The target is cobalt-precorrin-6A reductase from Salinisphaera.

Target sequence: MSDNQGWTSPARSGDIAPVSCREVVVRLLILGGTGEARRLASCLAERRDIDAEISLAGVTRAPAGLALATRRGGFGGIAGLVRYLRRHAIDCLIDATHPFAARMSHHAVAAGRRTGIPVWRLERPAWRPQAGDRWHPVVDTEHAAARLADFGRHVFLTVGARSLSAFAAVDDKDWLVRSIEPVAAAACLARARWIEARPPFSVAEEMALLRDHAIDVLVTKNSGAATMQSKLDAARQLAVPVLMIERPTLPRPDHHFDDLAWLMAALDRHQKSAG

Starting binder sequence: MDELEEVLEKLLEYLDDERLKELIRQFREAYQSGNTKLMRIVFFAIDLEFYDLMEEGKFNEEQREVVIDFVEIMIERFGIEEEYLQQPPEYWVV

Predicted starting complex, target first:
Amino acid sequence: MSDNQGWTSPARSGDIAPVSCREVVVRLLILGGTGEARRLASCLAERRDIDAEISLAGVTRAPAGLALATRRGGFGGIAGLVRYLRRHAIDCLIDATHPFAARMSHHAVAAGRRTGIPVWRLERPAWRPQAGDRWHPVVDTEHAAARLADFGRHVFLTVGARSLSAFAAVDDKDWLVRSIEPVAAAACLARARWIEARPPFSVAEEMALLRDHAIDVLVTKNSGAATMQSKLDAARQLAVPVLMIERPTLPRPDHHFDDLAWLMAALDRHQKSAG
Amino acid sequence: MDELEEVLEKLLEYLDDERLKELIRQFREAYQSGNTKLMRIVFFAIDLEFYDLMEEGKFNEEQREVVIDFVEIMIERFGIEEEYLQQPPEYWVV
Repeated sequence: MSDNQGWTSPARSGDIAPVSCREVVVRLLILGGTGEARRLASCLAERRDIDAEISLAGVTRAPAGLALATRRGGFGGIAGLVRYLRRHAIDCLIDATHPFAARMSHHAVAAGRRTGIPVWRLERPAWRPQAGDRWHPVVDTEHAAARLADFGRHVFLTVGARSLSAFAAVDDKDWLVRSIEPVAAAACLARARWIEARPPFSVAEEMALLRDHAIDVLVTKNSGAATMQSKLDAARQLAVPVLMIERPTLPRPDHHFDDLAWLMAALDRHQKSAG
Repeated sequence: MDELEEVLEKLLEYLDDERLKELIRQFREAYQSGNTKLMRIVFFAIDLEFYDLMEEGKFNEEQREVVIDFVEIMIERFGIEEEYLQQPPEYWVV
């Protein structure tokens, strides 16, 4: 594979130095919120040839406890992101958001196209079915809700707070919802039981949960997170069907990585070519 | 008026979204009644709306300041773990 990725940095105004100081500093913006983004931040923190900032969701002023400069609070849509990329002379935009953060990923690609700034995406692999799995793939939460008519009464929802309203019109189910924090879904789900619990969960704990609530179907997004795999292992062992919500179709980035080491290697090759 | 009540009044004054304002009124009622469990439930519904509107760039500077003030009070006084507010809300149901 060619090391020439077409990534070019605009020269910063007034950045003419003595011959011995001509090294180019690459400016990165990382869209974060995942464990892989945190690991990327740690890898970049010690690099003198890279000036990186990570963008996080949330609205606090407090530091994120990360090794890089951080910002919060969104960009104001695609136009705001374009303005930010230009104002801060960003050389590469790295989308390391959650695989289901479709809006932010679409914004990243759109902003990259409008600015000519390369967009790289770091995205952990999706879960894949194994022998014994009873997965029923669906394209989104609305299709998952429609497919519940094919399954029994007791439904375990692990789909995230934003997605719960998609199930509000389904009136013939007993819902089990597990979350780290309380969820205000009570207004949209009849006959729901809430479990506040924090990962990790053992497979034995997950199996007990599925048995104790007589779960007929598990509904989940294909996040690919190893720390959340225990529910799938439990469903397999108990032959509980899984409605697996597939990842959204995302616009193509300039480069896609499912491994941090490969992204870092590609970055190193770019630095040598820019030199 | 205590700090939280002052911020709630500012939220109701500064924000334009009626659904969000109704959630804020429900939060205030739960807070005033001492119903901490309901208060926390309604807070996370409010935070989902904040996340969407902030990501879409729909808060002006004054609105952002009041929203930040509210969230920081919830972290400081009510033990909301900041770590979970840094992630997309999709992670909150596991």

Nothing here was measured: every structure and every effect on binding is a computed prediction.

The first candidate carried I68P in the binder's fourth helix, and computed binding went down. I68 had packed against the target's V59 and R61, but with proline the complex could not be modelled with confidence. Proline lacks the backbone NH that a helix relies on, so it may have distorted this segment. The starting design remained the parent.

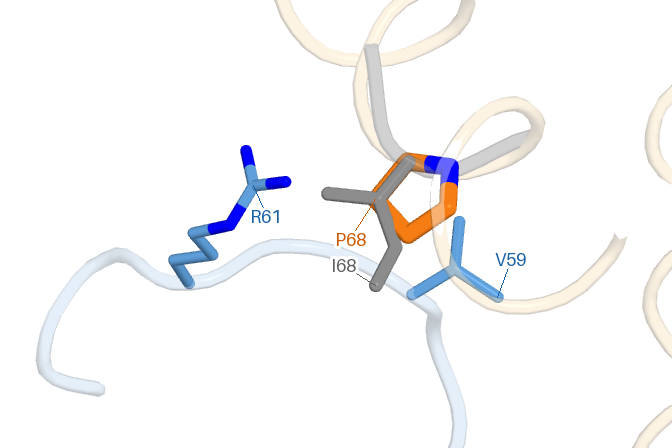
I68P laid onto the parent's pose near target V59 and R61, with the old side chain gray, the new one orange and target residues blue. Each close-up shows one of several predicted models, with close polar atoms joined by dashes; the discussion ignores those that don't recur across predictions.

The replacements E72R and Q86D, in the fourth and fifth helices, were together computed to be unfavorable. E72 had formed a salt bridge and a backbone hydrogen bond with target R61 and packed on T60, while Q86 had rested on target R72. No reliable binding mode emerged. An arginine facing R61 could cause repulsion, though neither replacement was tested alone.

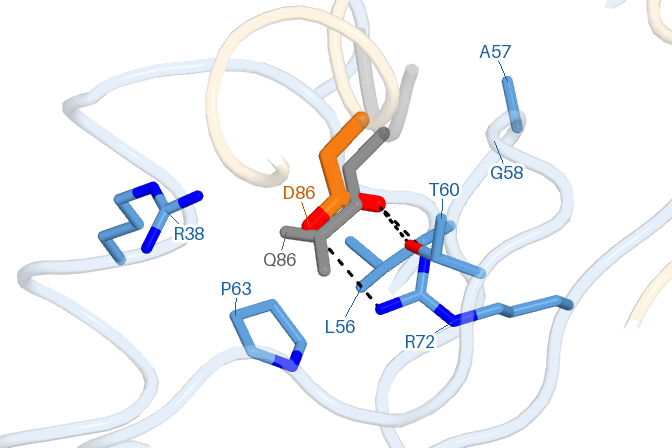
Q86D among target residues including T60, P63 and R72.

Y51R in the third helix, combined with Q86N, outperformed the parent in silico by a wide margin. Y51 had packed against the target's A57 and R162, which the arginine only grazed. The shorter amide of N86 left target R72 to pack on and hydrogen-bond with T60. Elsewhere, binder F50, Y84 and P88 gained contacts with target V59, E181 and G33, respectively, while binder E72 lost its salt bridge. The pair may have let the binder settle differently, and credit cannot be divided between them. This candidate became the parent.

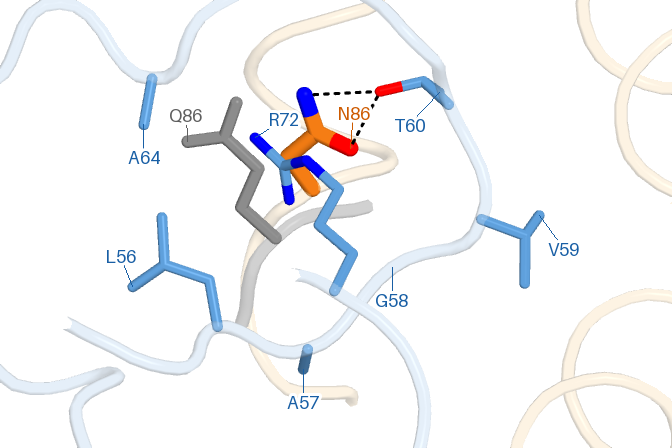
Q86N beside the target's L56 to T60, A64 and R72.

F44R and L48I, both in the third helix, were expected to hurt. R44 kept the phenylalanine's packing on target E181 and added a salt bridge, and I48 touched target R162 as leucine had. The contacts do not explain the decline, but they show that an added charge pair does not guarantee a better design.

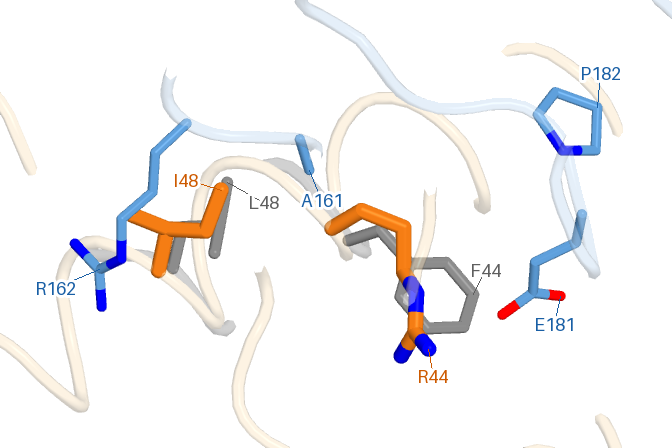
F44R and L48I with target A161, R162, E181 and P182.

With M54F in the third helix and N86H in the fifth, computed binding fell. F54 lay against the target's V59 and G73, just like the methionine. H86 kept the hydrogen bond to target T60, added one to R72, and shifted its packing from T60 to P63 and R72. Meanwhile binder R64 lost its hydrogen bond to the backbone of target R72, so the larger side chains may have unsettled their neighbors.

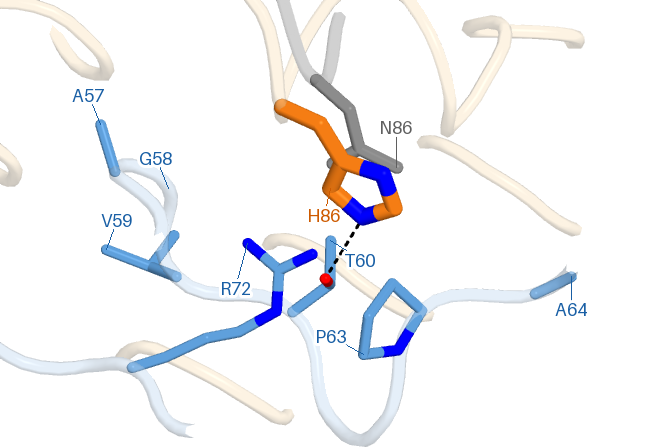
N86H among target residues including T60, P63 and R72.

Shortening an acid in the fifth helix, E82D, was predicted to be damaging. E82 had packed on target T60, whereas the aspartate touched A62, and binder R64 again lost its backbone partner. Since the charge was unchanged, the glutamate's extra reach may have mattered.

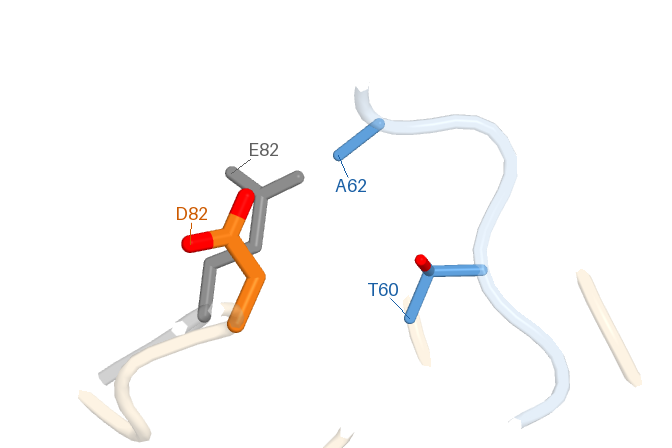
E82D next to target T60 and A62.

M54F on its own underperformed in silico. The ring met the same target residues as the methionine, V59 and G73, so the contacts offer no clear cause. A flexible side chain may fit this patch better than a rigid ring. This replacement could also account for the earlier decline with N86H, leaving the histidine's effect unknown.

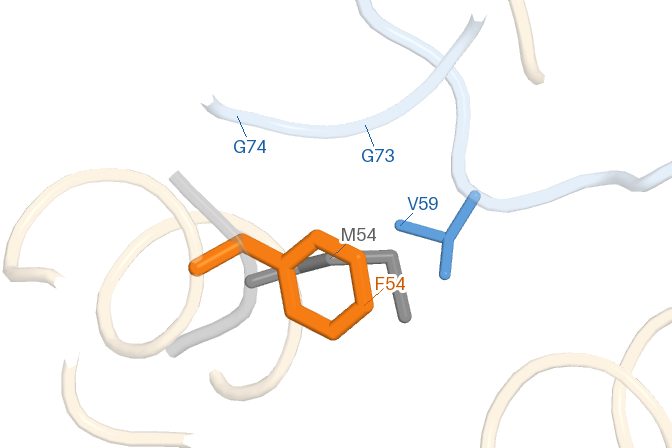
M54F against target V59, G73 and G74.

E65L and I68F, in the fourth helix, left computed binding about the same. L65 gave up the glutamate's salt bridge and only brushed target R61, while F68 packed on target V59 in place of R61. New hydrophobic packing may have offset the lost charge pair. The parent was kept.

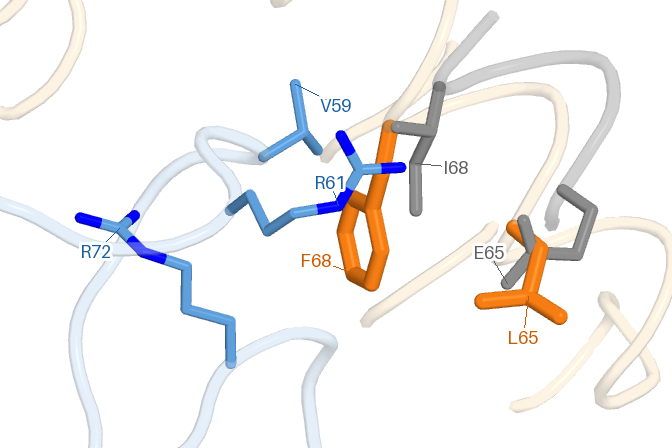
E65L and I68F near target V59, R61 and R72.

The next candidate combined E56Q in the third helix with E81I in a loop, and was computed to be unfavorable. E56 had formed a salt bridge with target R103, and E81 with target R198. Both replacements removed the charge and made only marginal contact. Losing these pairings probably outweighed the new packing by binder Y84 and W92, though the share of each replacement is unknown.

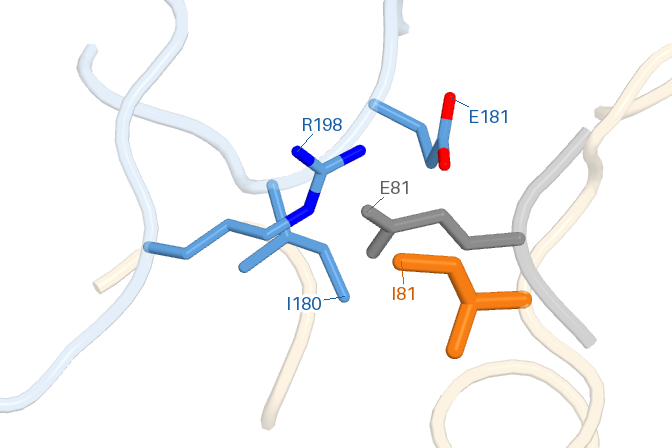
E81I near target I180, E181 and R198.

Computed binding also went down with R40Q, in the third helix. The arginine had formed a salt bridge with target E181, and the neutral glutamine packed on P182 instead. Even a new salt bridge between binder D52 and target R103 did not compensate, suggesting that a positive charge facing E181 was useful.

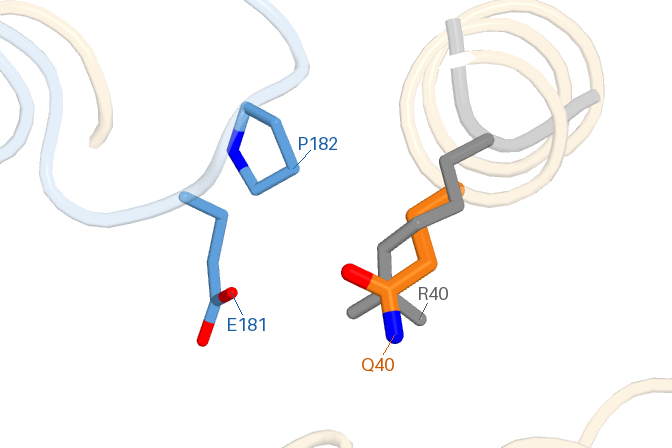
R40Q with target E181 and P182.

E81S, paired with V93I in the binder's C-terminal tail, was expected to hurt. Serine could not maintain the salt bridge to target R198. V93 had nestled among the target's G160, A161, L164, V177 and V183, with a backbone hydrogen bond to G160. The larger isoleucine reached T158 but lost L164 and that bond, and binder P89 lost its backbone bond to target A161. Either the missing charge or a displaced tail could have been responsible.

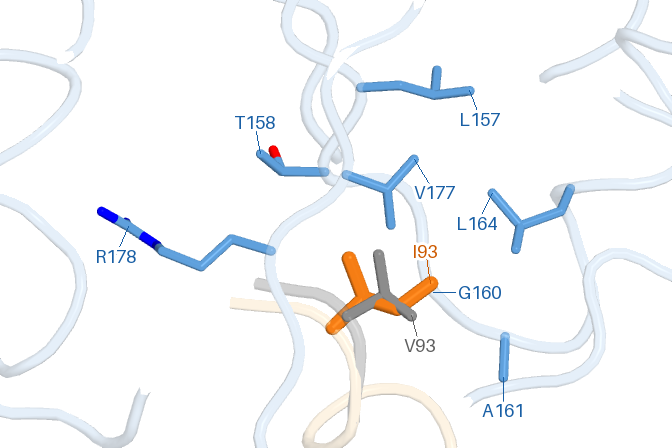
V93I among target residues including T158, G160, A161, L164 and V177.

I41A in the third helix and I68M in the fourth were together predicted to be advantageous. A41 stayed on target P182 but no longer reached A184, and M68 packed on target R61 as isoleucine had. Binder D52 gained a salt bridge to target R103 and binder E65 a backbone hydrogen bond to R61, while binder R64 and N86 lost hydrogen bonds. Alanine and methionine both suit helices better than isoleucine, which may have helped, but neither was isolated. Both were carried into the new parent.

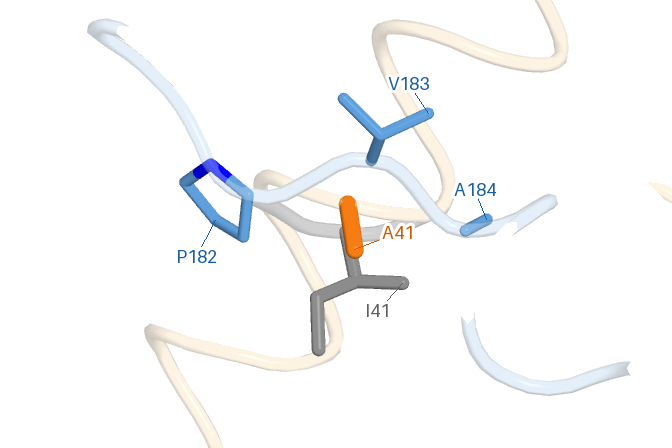
I41A beside target P182, V183 and A184.

The fourth-helix replacement E72L underperformed that parent in silico. E72 had by then been making only slight contact with target R61, and the leucine packed against it. However, binder E65 lost its salt bridge and hydrogen bond to R61, and binder M68 moved from R61 to target V59. The new hydrophobic contact seems to have come at the expense of the arginine's other partners.

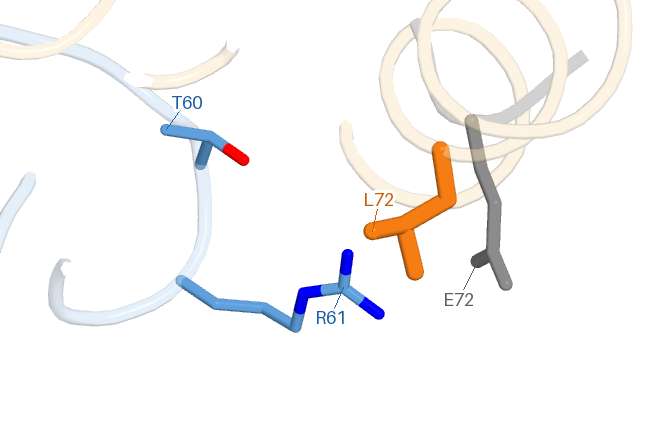
E72L next to target T60 and R61.

Computed binding dropped sharply with L48K and E55Q, both in the third helix. L48 had packed on target R162, while E55 had packed on target M104 and made backbone hydrogen bonds with G76 and G77. The candidate had no dependable pose. Lysine may have been repelled by R162, and removing the acid also made the helix more positive, but the two effects could not be separated.

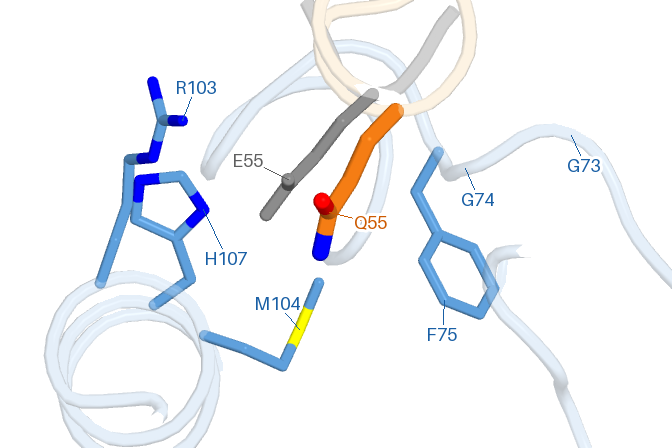
E55Q laid onto the parent's pose, with target G73, G74, F75, R103, M104 and H107.

Y91L, in the tail, was computed to be favorable. The tyrosine had packed on target H98, which the smaller leucine scarcely reached, and binder K37 gained a contact with target P182. The contacts do not clearly explain the gain, although less bulk may have eased the tail's fit. The replacement was kept.

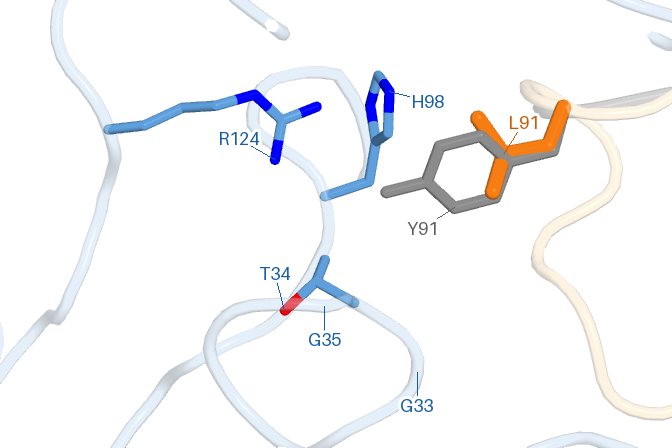
Y91L near target G33, T34, G35, H98 and R124.

That candidate was the best overall. Carrying I41A, Y51R, I68M, Q86N and Y91L, it far outperformed the starting design in silico and had a confidently predicted interface.

Final binder sequence: MDELEEVLEKLLEYLDDERLKELIRQFREAYQSGNTKLMRAVFFAIDLEFRDLMEEGKFNEEQREVVMDFVEIMIERFGIEEEYLNQPPELWVV

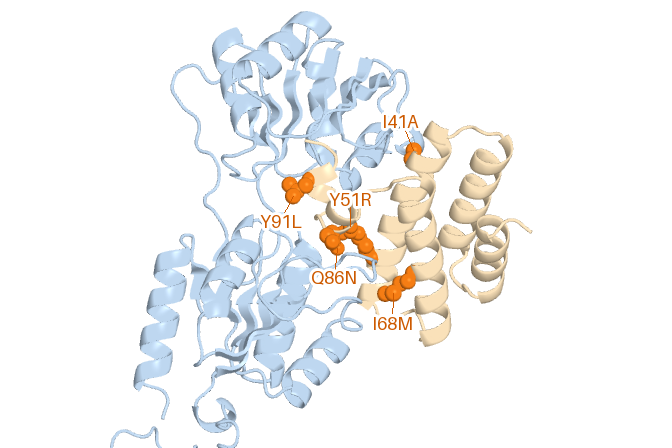
The final complex, with the target pale blue, the binder pale orange and side chains that differ from the start as orange spheres.

The predictions favor a binder that meets this target's arginines with acids: D52 for target R162, E56 for R103, E65 and D69 for R61, and E81 for R198. Target E181 calls for the opposite charge, supplied by binder R40. Among these polar contacts, the favored hydrophobic side chains are F44 against target E181 and V183, L48 against R162, M54 and V71 against V59, and M68 against R61. In the tail, binder P89, V93 and V94 make backbone hydrogen bonds with target A161, G160 and R178, respectively, and valine appears well sized for the pocket around position 93.

The predictions also favor leucine over tyrosine at binder position 91, glutamate at 72 and 82, and, with the caveat that they arrived in pairs, R51 with N86 and A41 with M68. They argue against proline at 68, phenylalanine at 54 and glutamine at 40. On evidence from paired replacements only, they also discourage removing the acids at 56 and 81 or placing positive charges at 48 and 72, next to target arginines.